# Designing a minibinder for a PerC family regulator

The target is a PerC family transcriptional regulator from Kluyvera.

Target sequence: MSAEINALIVLAQLNETKGFYRRALRLWREISTHFDADKAQCRLASEKIDNCSLHLRIKSPHDAPAGNDKKQHVERDKLKIQQLLKQGYSIKEVQHMTGRSSAFIYKYNPRSKPIH

Starting binder: SESEEEAEEEDDEDAFSEATFAILRAFLRQISILSRYIEATGGSDDDAKRLLALYQAAFYSLVPYVMASQ

This is the structural model for those sequences.
């Protein structure tokens, strides 16, 4: 009933406040599909699902909603990383400028090992 | 290849956070069970209503504790 929905909402907001966006996203999805959720609660949950998904895309791309956006982001970031590294920026500077992990940046580093 | 080389190396969760979440989920389960029972019985069981209120109070009393634990 509404008692469970109210508790779920509080729990989802708590996890968002603590930065646990994956857990919060699961809770908002649980609310949006809940038998007892009314139209306003479903609308709120949908808005929060979008917000949590955005946070997850920034923090961890593999947890973001999949699709063409993910492939476009990879290709765009690959080209930007290659440009920045060719311009002489360090790995740490490129991490700051692109928001990508060092592992991702090393994968697309144009300064591959030279021929010995 | 499109391998996910940045595997989840961030340890954002700790044992306290997981345990607190599990406790809150347990209270939620009881709230759900009691709510369905009360609805199925037409609200005729006053003891069940009181118990639901107690579980709700316990659940909401934990929220400030968890929030203060930053």
């Amino acid at each position: 009933m509404s008692a469970e929905i109210n508790a779920l909402i509080v729990l989802a907001q708590l996890n968002e406040t603590k930065g646990f966006y994956r857990r919060a996203l699961r809770l908002w999805r649980e609310i949006s599909t809940h038998f007892d959720a009314d139209k306003a609660q479903c609308r709120l949950a949908s808005e929060k699902i979008d917000n949590c998904s955005l946070h997850l895309r920034i923090k961890s791309p593999h947890d973001a909603p999949a699709g063409n956006d993910k492939k476009q982001h990879v290709e765009r970031d690959k080209l930007k990383i290659q440009q920045l590294l060719k311009q002489g920026y360090s790995i740490k500077e490129v991490q700051h400028m692109t928001g990508r992990s060092s592992a991702f940046i090393y994968k697309y580093n144009p300064r591959s090992k030279p021929i010995h | 290849s499109e391998s996910e080389e940045e595997a989840e190396e961030e340890d954002d969760e700790d044992a306290f956070s997981e345990a607190t979440f599990a406790i809150l989920r347990a209270f939620l389960r009881q709230i759900s069970i009691l709510s369905r029972y009360i609805e199925a019985t037409g609200g005729s069981d006053d003891d069940a209503k009181r118990l639901l209120a107690l579980y709700q109070a316990a659940f909401y009393s934990l929220v400030p504790y968890v929030m203060a634990s930053q």

All structures and changes in binding described here are computed, not measured.

## The end of the second helix

Q: What happens with the replacement M67A in the binder's second helix?

A: Predicted affinity increases, making this the best design so far. M67 lies against target L14 and T17, whereas A67 hydrogen-bonds through its backbone to target K18. The binder shifts, and its F21 gains contact with target N15. The shorter side chain may let the helices settle more comfortably.

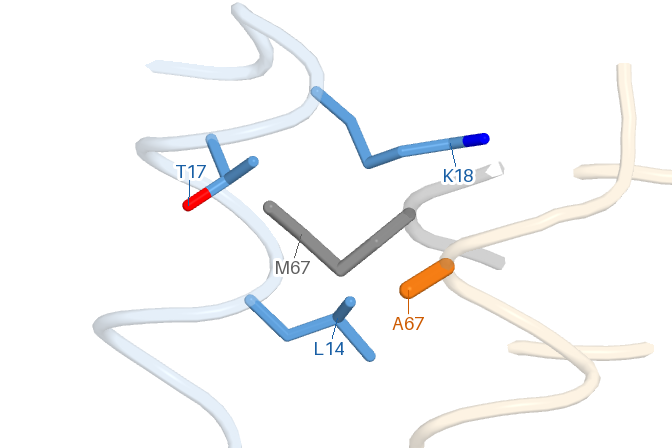
M67A beside target L14, T17 and K18, with the old side chain gray, the new one orange and target residues blue. Dashes in these pictures mark polar contacts in a single prediction; the text goes by what most predictions agree on, which may be fewer bonds.

## The first helix and its leading loop

Q: How does the binder fare with A7E in its loop and E18H in its first helix?

A: The modelled interaction gets stronger, and both replacements are kept. Binder position 7 makes no lasting contact either way. E18 forms a salt bridge with target R23, which H18 only grazes, but binder E13 now pairs with that arginine. The loop may offer R23 a better partner, though neither replacement can be credited alone.

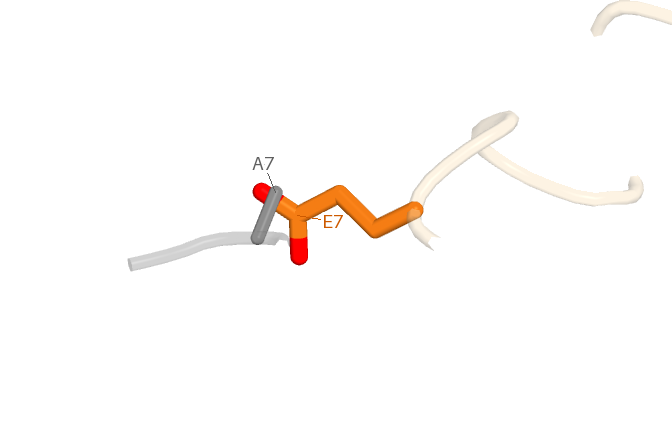
A7E, with the old binder overlaid on the new pose and no target residue near enough to draw.

Q: What about S17M and F21M, one helical turn apart?

A: Predicted binding is reduced, so both are dropped. Binder M17 retains serine's contact with target F20 and adds target K18. Binder M21 keeps target N15 but trades target L11 and R23 for L14 and F20. Two flexible chains may fit this patch less snugly than a small residue and a rigid ring.

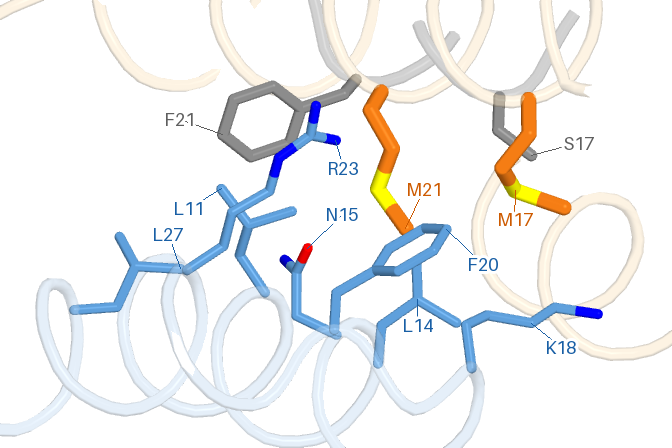
S17M and F21M among target L11, L14, N15, K18, F20 and R23.

Q: Does the binder benefit from S3H and H18W?

A: The pair is expected to hurt and is discarded. Loop position 3 has no stable contact before or after. W18 leans on target R23 more than histidine does, but the binder moves: its D11, F21 and Y60 stop packing against target F20, R23 and A7, respectively. Accommodating the large ring may cost more than it returns.

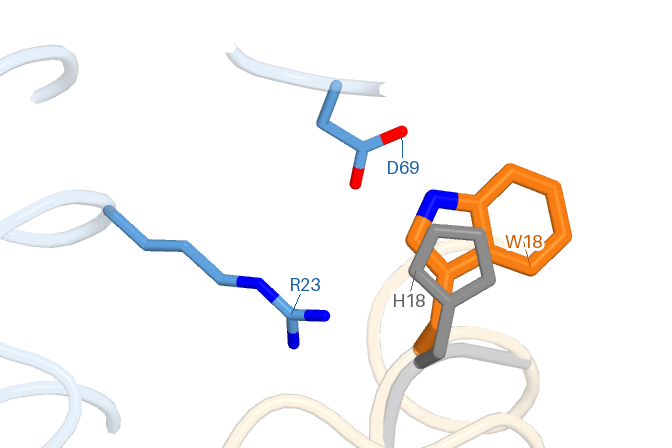
H18W near target R23 and D69, with the old binder overlaid on the new pose.

Q: What follows from F21L and R25S in the first helix?

A: Predicted affinity decreases, and the best design so far stands. Binder L21 touches target N15 and F20, giving up the ring's contacts with target L11 and R23. Binder R25 both covers target L11 and forms a salt bridge with target E30, while serine hardly reaches the surface. The pose shifts, and binder E13 loses its salt bridge too. Uncovering L11 and breaking these charge pairs plausibly contribute.

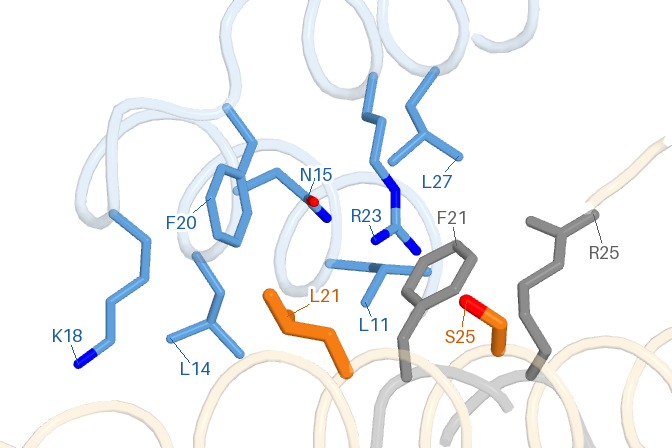
F21L and R25S near target L11, N15, F20, R23 and L27.

Q: Suppose the binder takes E13A in the loop and I31Y in the first helix?

A: Predicted binding is greatly reduced, and neither stays. No reliable pose emerges, so only the old contacts offer clues. Binder E13 touches target F20 and pairs with target R23, a charge interaction alanine cannot make. Binder I31 rests on target A3, where tyrosine may be too bulky. Either could be responsible.

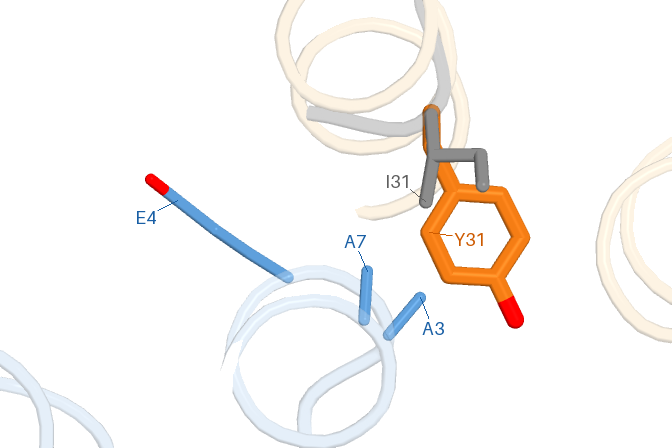
I31Y beside target A3, E4 and A7.

Q: What does F21M do by itself?

A: The modelled interaction gets weaker, so the step is not retained. Methionine keeps target L11 and R23 but loses target N15, and binder V66 loses its backbone hydrogen bond to target K18. New contacts elsewhere, including binder V63 with target L14, apparently do not compensate.

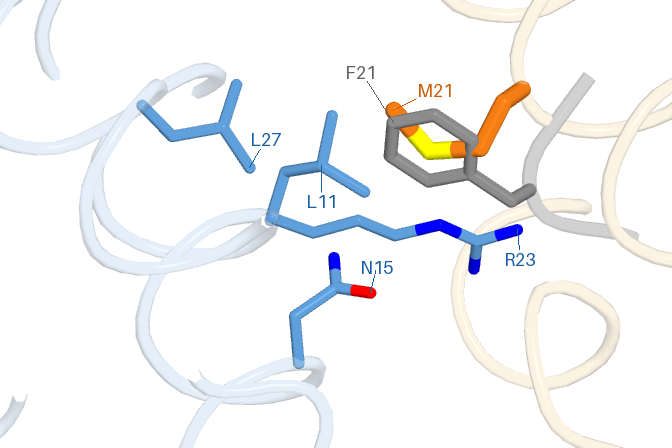
F21M among target L11, N15, R23 and L27.

Q: And F21M together with L28V, two turns along the helix?

A: Predicted binding is improved, and both join the best design so far. Binder M21 now spans target L14, N15, F20 and R23. Binder V28 keeps leucine's contacts with target A7 and L8 but releases target E4. Only L28V separates this variant from the previous step's, so valine helps when methionine is present. Its smaller size may let methionine seat differently; its effect alone is untested.

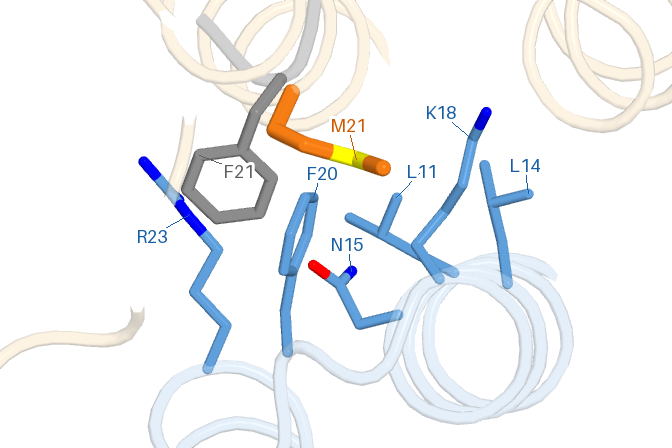
F21M among target L11, L14, N15, F20 and R23, with the old binder overlaid on the new pose.

## The acidic loop and the face of the second helix

Q: How do E5A in the binder's loop and F59R in its second helix turn out?

A: Predicted affinity decreases sharply, and both are abandoned. The variant has no dependable pose. Binder E5 has no regular partner to lose, while F59 covers target A7 and V10. Putting a charge against that nonpolar patch is the likelier cause.

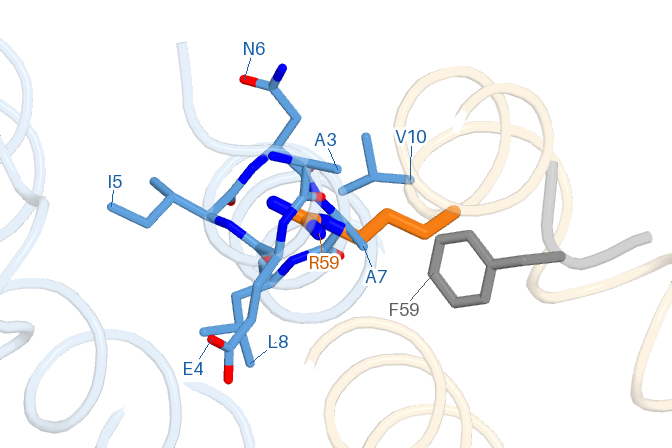
F59R near target N6, A7 and V10, with the variant overlaid on the earlier pose.

Q: What comes of D11E and Y60D on the same two binder segments?

A: They are expected to hurt badly and are not adopted. Binder D11 nestles against target F20 and R22 and hydrogen-bonds to the backbone of target Y21, R22 and R23. Binder Y60 touches target V10 and bonds to the backbone of target A7. Neither new residue holds a contact. Glutamate may be too long for aspartate's niche, and aspartate too short and charged to stand in for tyrosine.

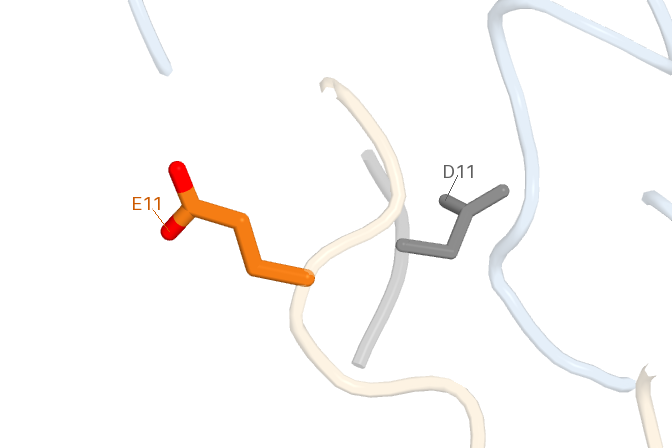
D11E, with the old binder overlaid on the new pose and no target residue within drawing range.

Q: Does E5W in the loop make a difference?

A: Predicted binding is essentially unchanged, so E5 remains. Neither side chain engages the target consistently, although binder V63 gains contact with target L14. A large hydrophobic residue seems to offer little without a surface to settle on.

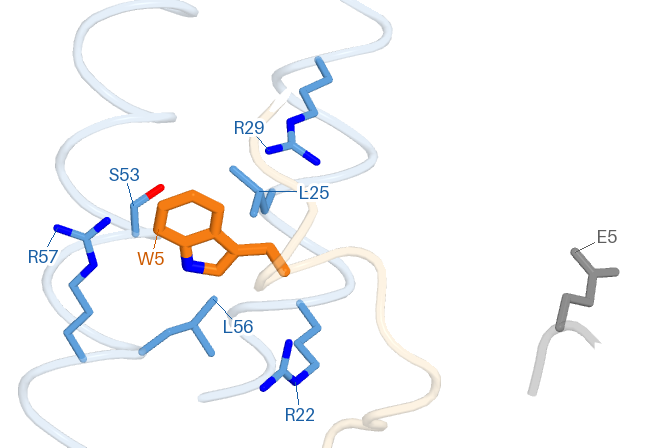
E5W with target R22, L25, R29, S53, L56 and R57, the old binder overlaid on the new pose.

Q: What if the binder carries D11I and F59K?

A: The modelled interaction gets much weaker, and the pair is set aside. No trustworthy pose is found. Isoleucine's side chain cannot make D11's hydrogen bonds, and lysine would bring charge to target A7 and V10. This echoes F59R, but the two effects cannot be separated.

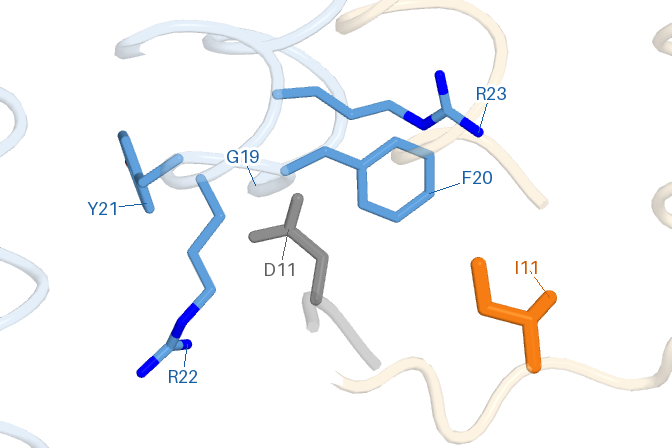
D11I near target F20, Y21, R22 and R23, with the variant overlaid on the earlier pose.

Q: How does the loop respond to D11P alone?

A: Predicted affinity holds about level, and D11 stays. Proline only brushes target R22, but neighbouring binder E10 takes over, touching target F20 and bonding to the backbone of target R22 and R23. This suggests the site wants an acidic group, which another loop position can supply.

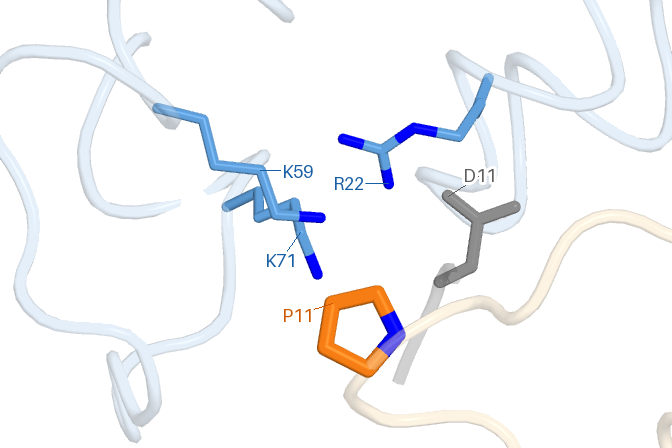
D11P with target R22, K59 and K71, the old binder overlaid on the new pose.

Q: What is the effect of E10R and E13Y in that loop?

A: Predicted binding is reduced, and both glutamates are retained. Binder E10 and E13 form salt bridges with target R26 and R23, respectively, whereas their replacements find no steady partner. Binder D11 also loses its bonds to the backbone of target Y21 and R22. Removing negative charge probably loosens the loop from this arginine cluster.

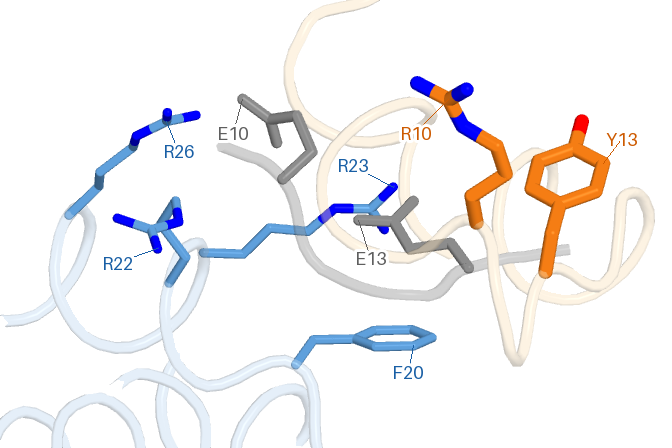
E10R and E13Y near target F20, R22, R23 and R26.

## Around the edges of the interface

Q: Does S32H in the binder's first helix matter?

A: The modelled interaction is about as strong as before, so serine stays. Both residues touch target E4 and hydrogen-bond to it, suggesting room for polar side chains of different sizes.

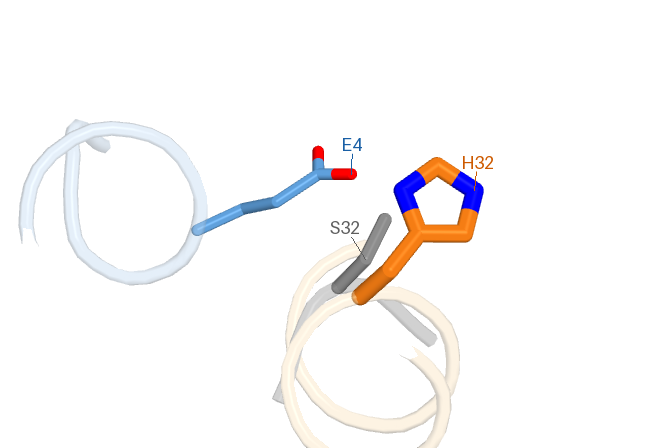
S32H beside target E4.

Q: What about D11S in the loop with F59I in the second helix?

A: Predicted affinity decreases steeply, and neither is carried forward. Binder I59 still contacts target A7 and V10, but S11 has no stable partner. The pose shifts, and binder E9 loses its backbone bond to target R22 while binder E13 lets go of target F20 and R23. Unlike with proline, no neighbour is seen taking over. Loop detachment may explain the result, though losing the aromatic ring could also contribute.

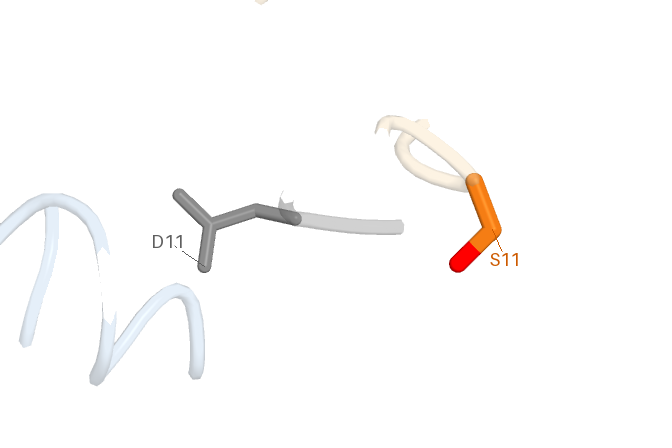
D11S, with the old binder overlaid on the new pose and no target residue close enough to show.

Q: How does R36H in the first helix fare?

A: Predicted binding barely changes, and arginine is kept. Binder R36 forms a salt bridge with target E4, which histidine scarcely reaches. That peripheral charge pair appears to add little.

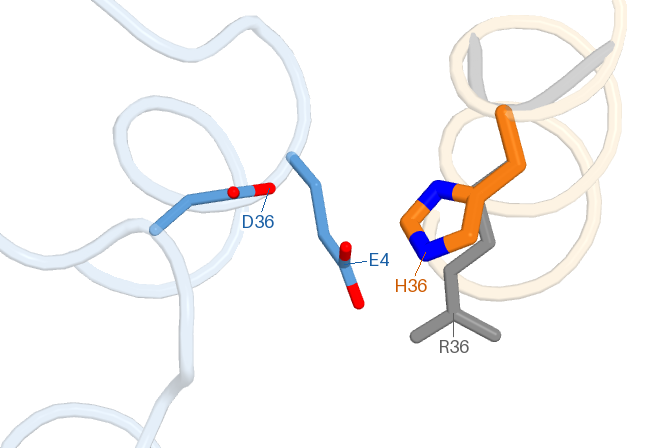
R36H near target E4 and D36, with the old binder overlaid on the new pose.

## What the target wants

The best design overall carries A7E, E18H, F21M, L28V and M67A. Its predicted binding is greatly improved over the start, and its modelled interface is confident.

Final binder: SESEEEEEEEDDEDAFSHATMAILRAFVRQISILSRYIEATGGSDDDAKRLLALYQAAFYSLVPYVAASQ

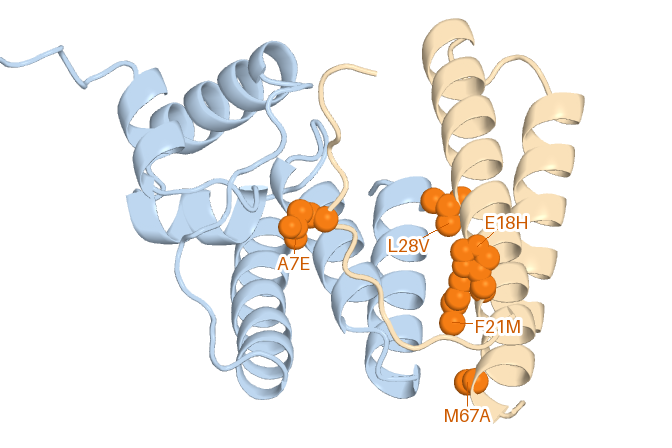
The whole final complex, with the target pale blue, the binder pale orange and side chains that differ from the start as orange spheres.

The predictions favor a nonpolar core. Binder M21, L24, V28 and I31 run along target L14, L11, L8, A7 and A3, with methionine at 21 favored only alongside valine at 28. Binder F59, Y60, V63 and V66 cover target A7, V10 and L14, and a small residue is preferred at binder position 67.

They also favor an acidic loop, with binder E9, E10, D11 and E13 meeting target R22, R23, R26 and the nearby backbone. Binder R25 adds a long, positive side chain that spans target L11 and E30. Binder positions 5, 32 and 36 tolerate the replacements tried.

The changes to avoid, each seen only in paired replacements, are charge at binder positions 59 or 60, large rings at 18 or 31, a shortened side chain at 25, and loss of loop acids without a neighbour to take their place.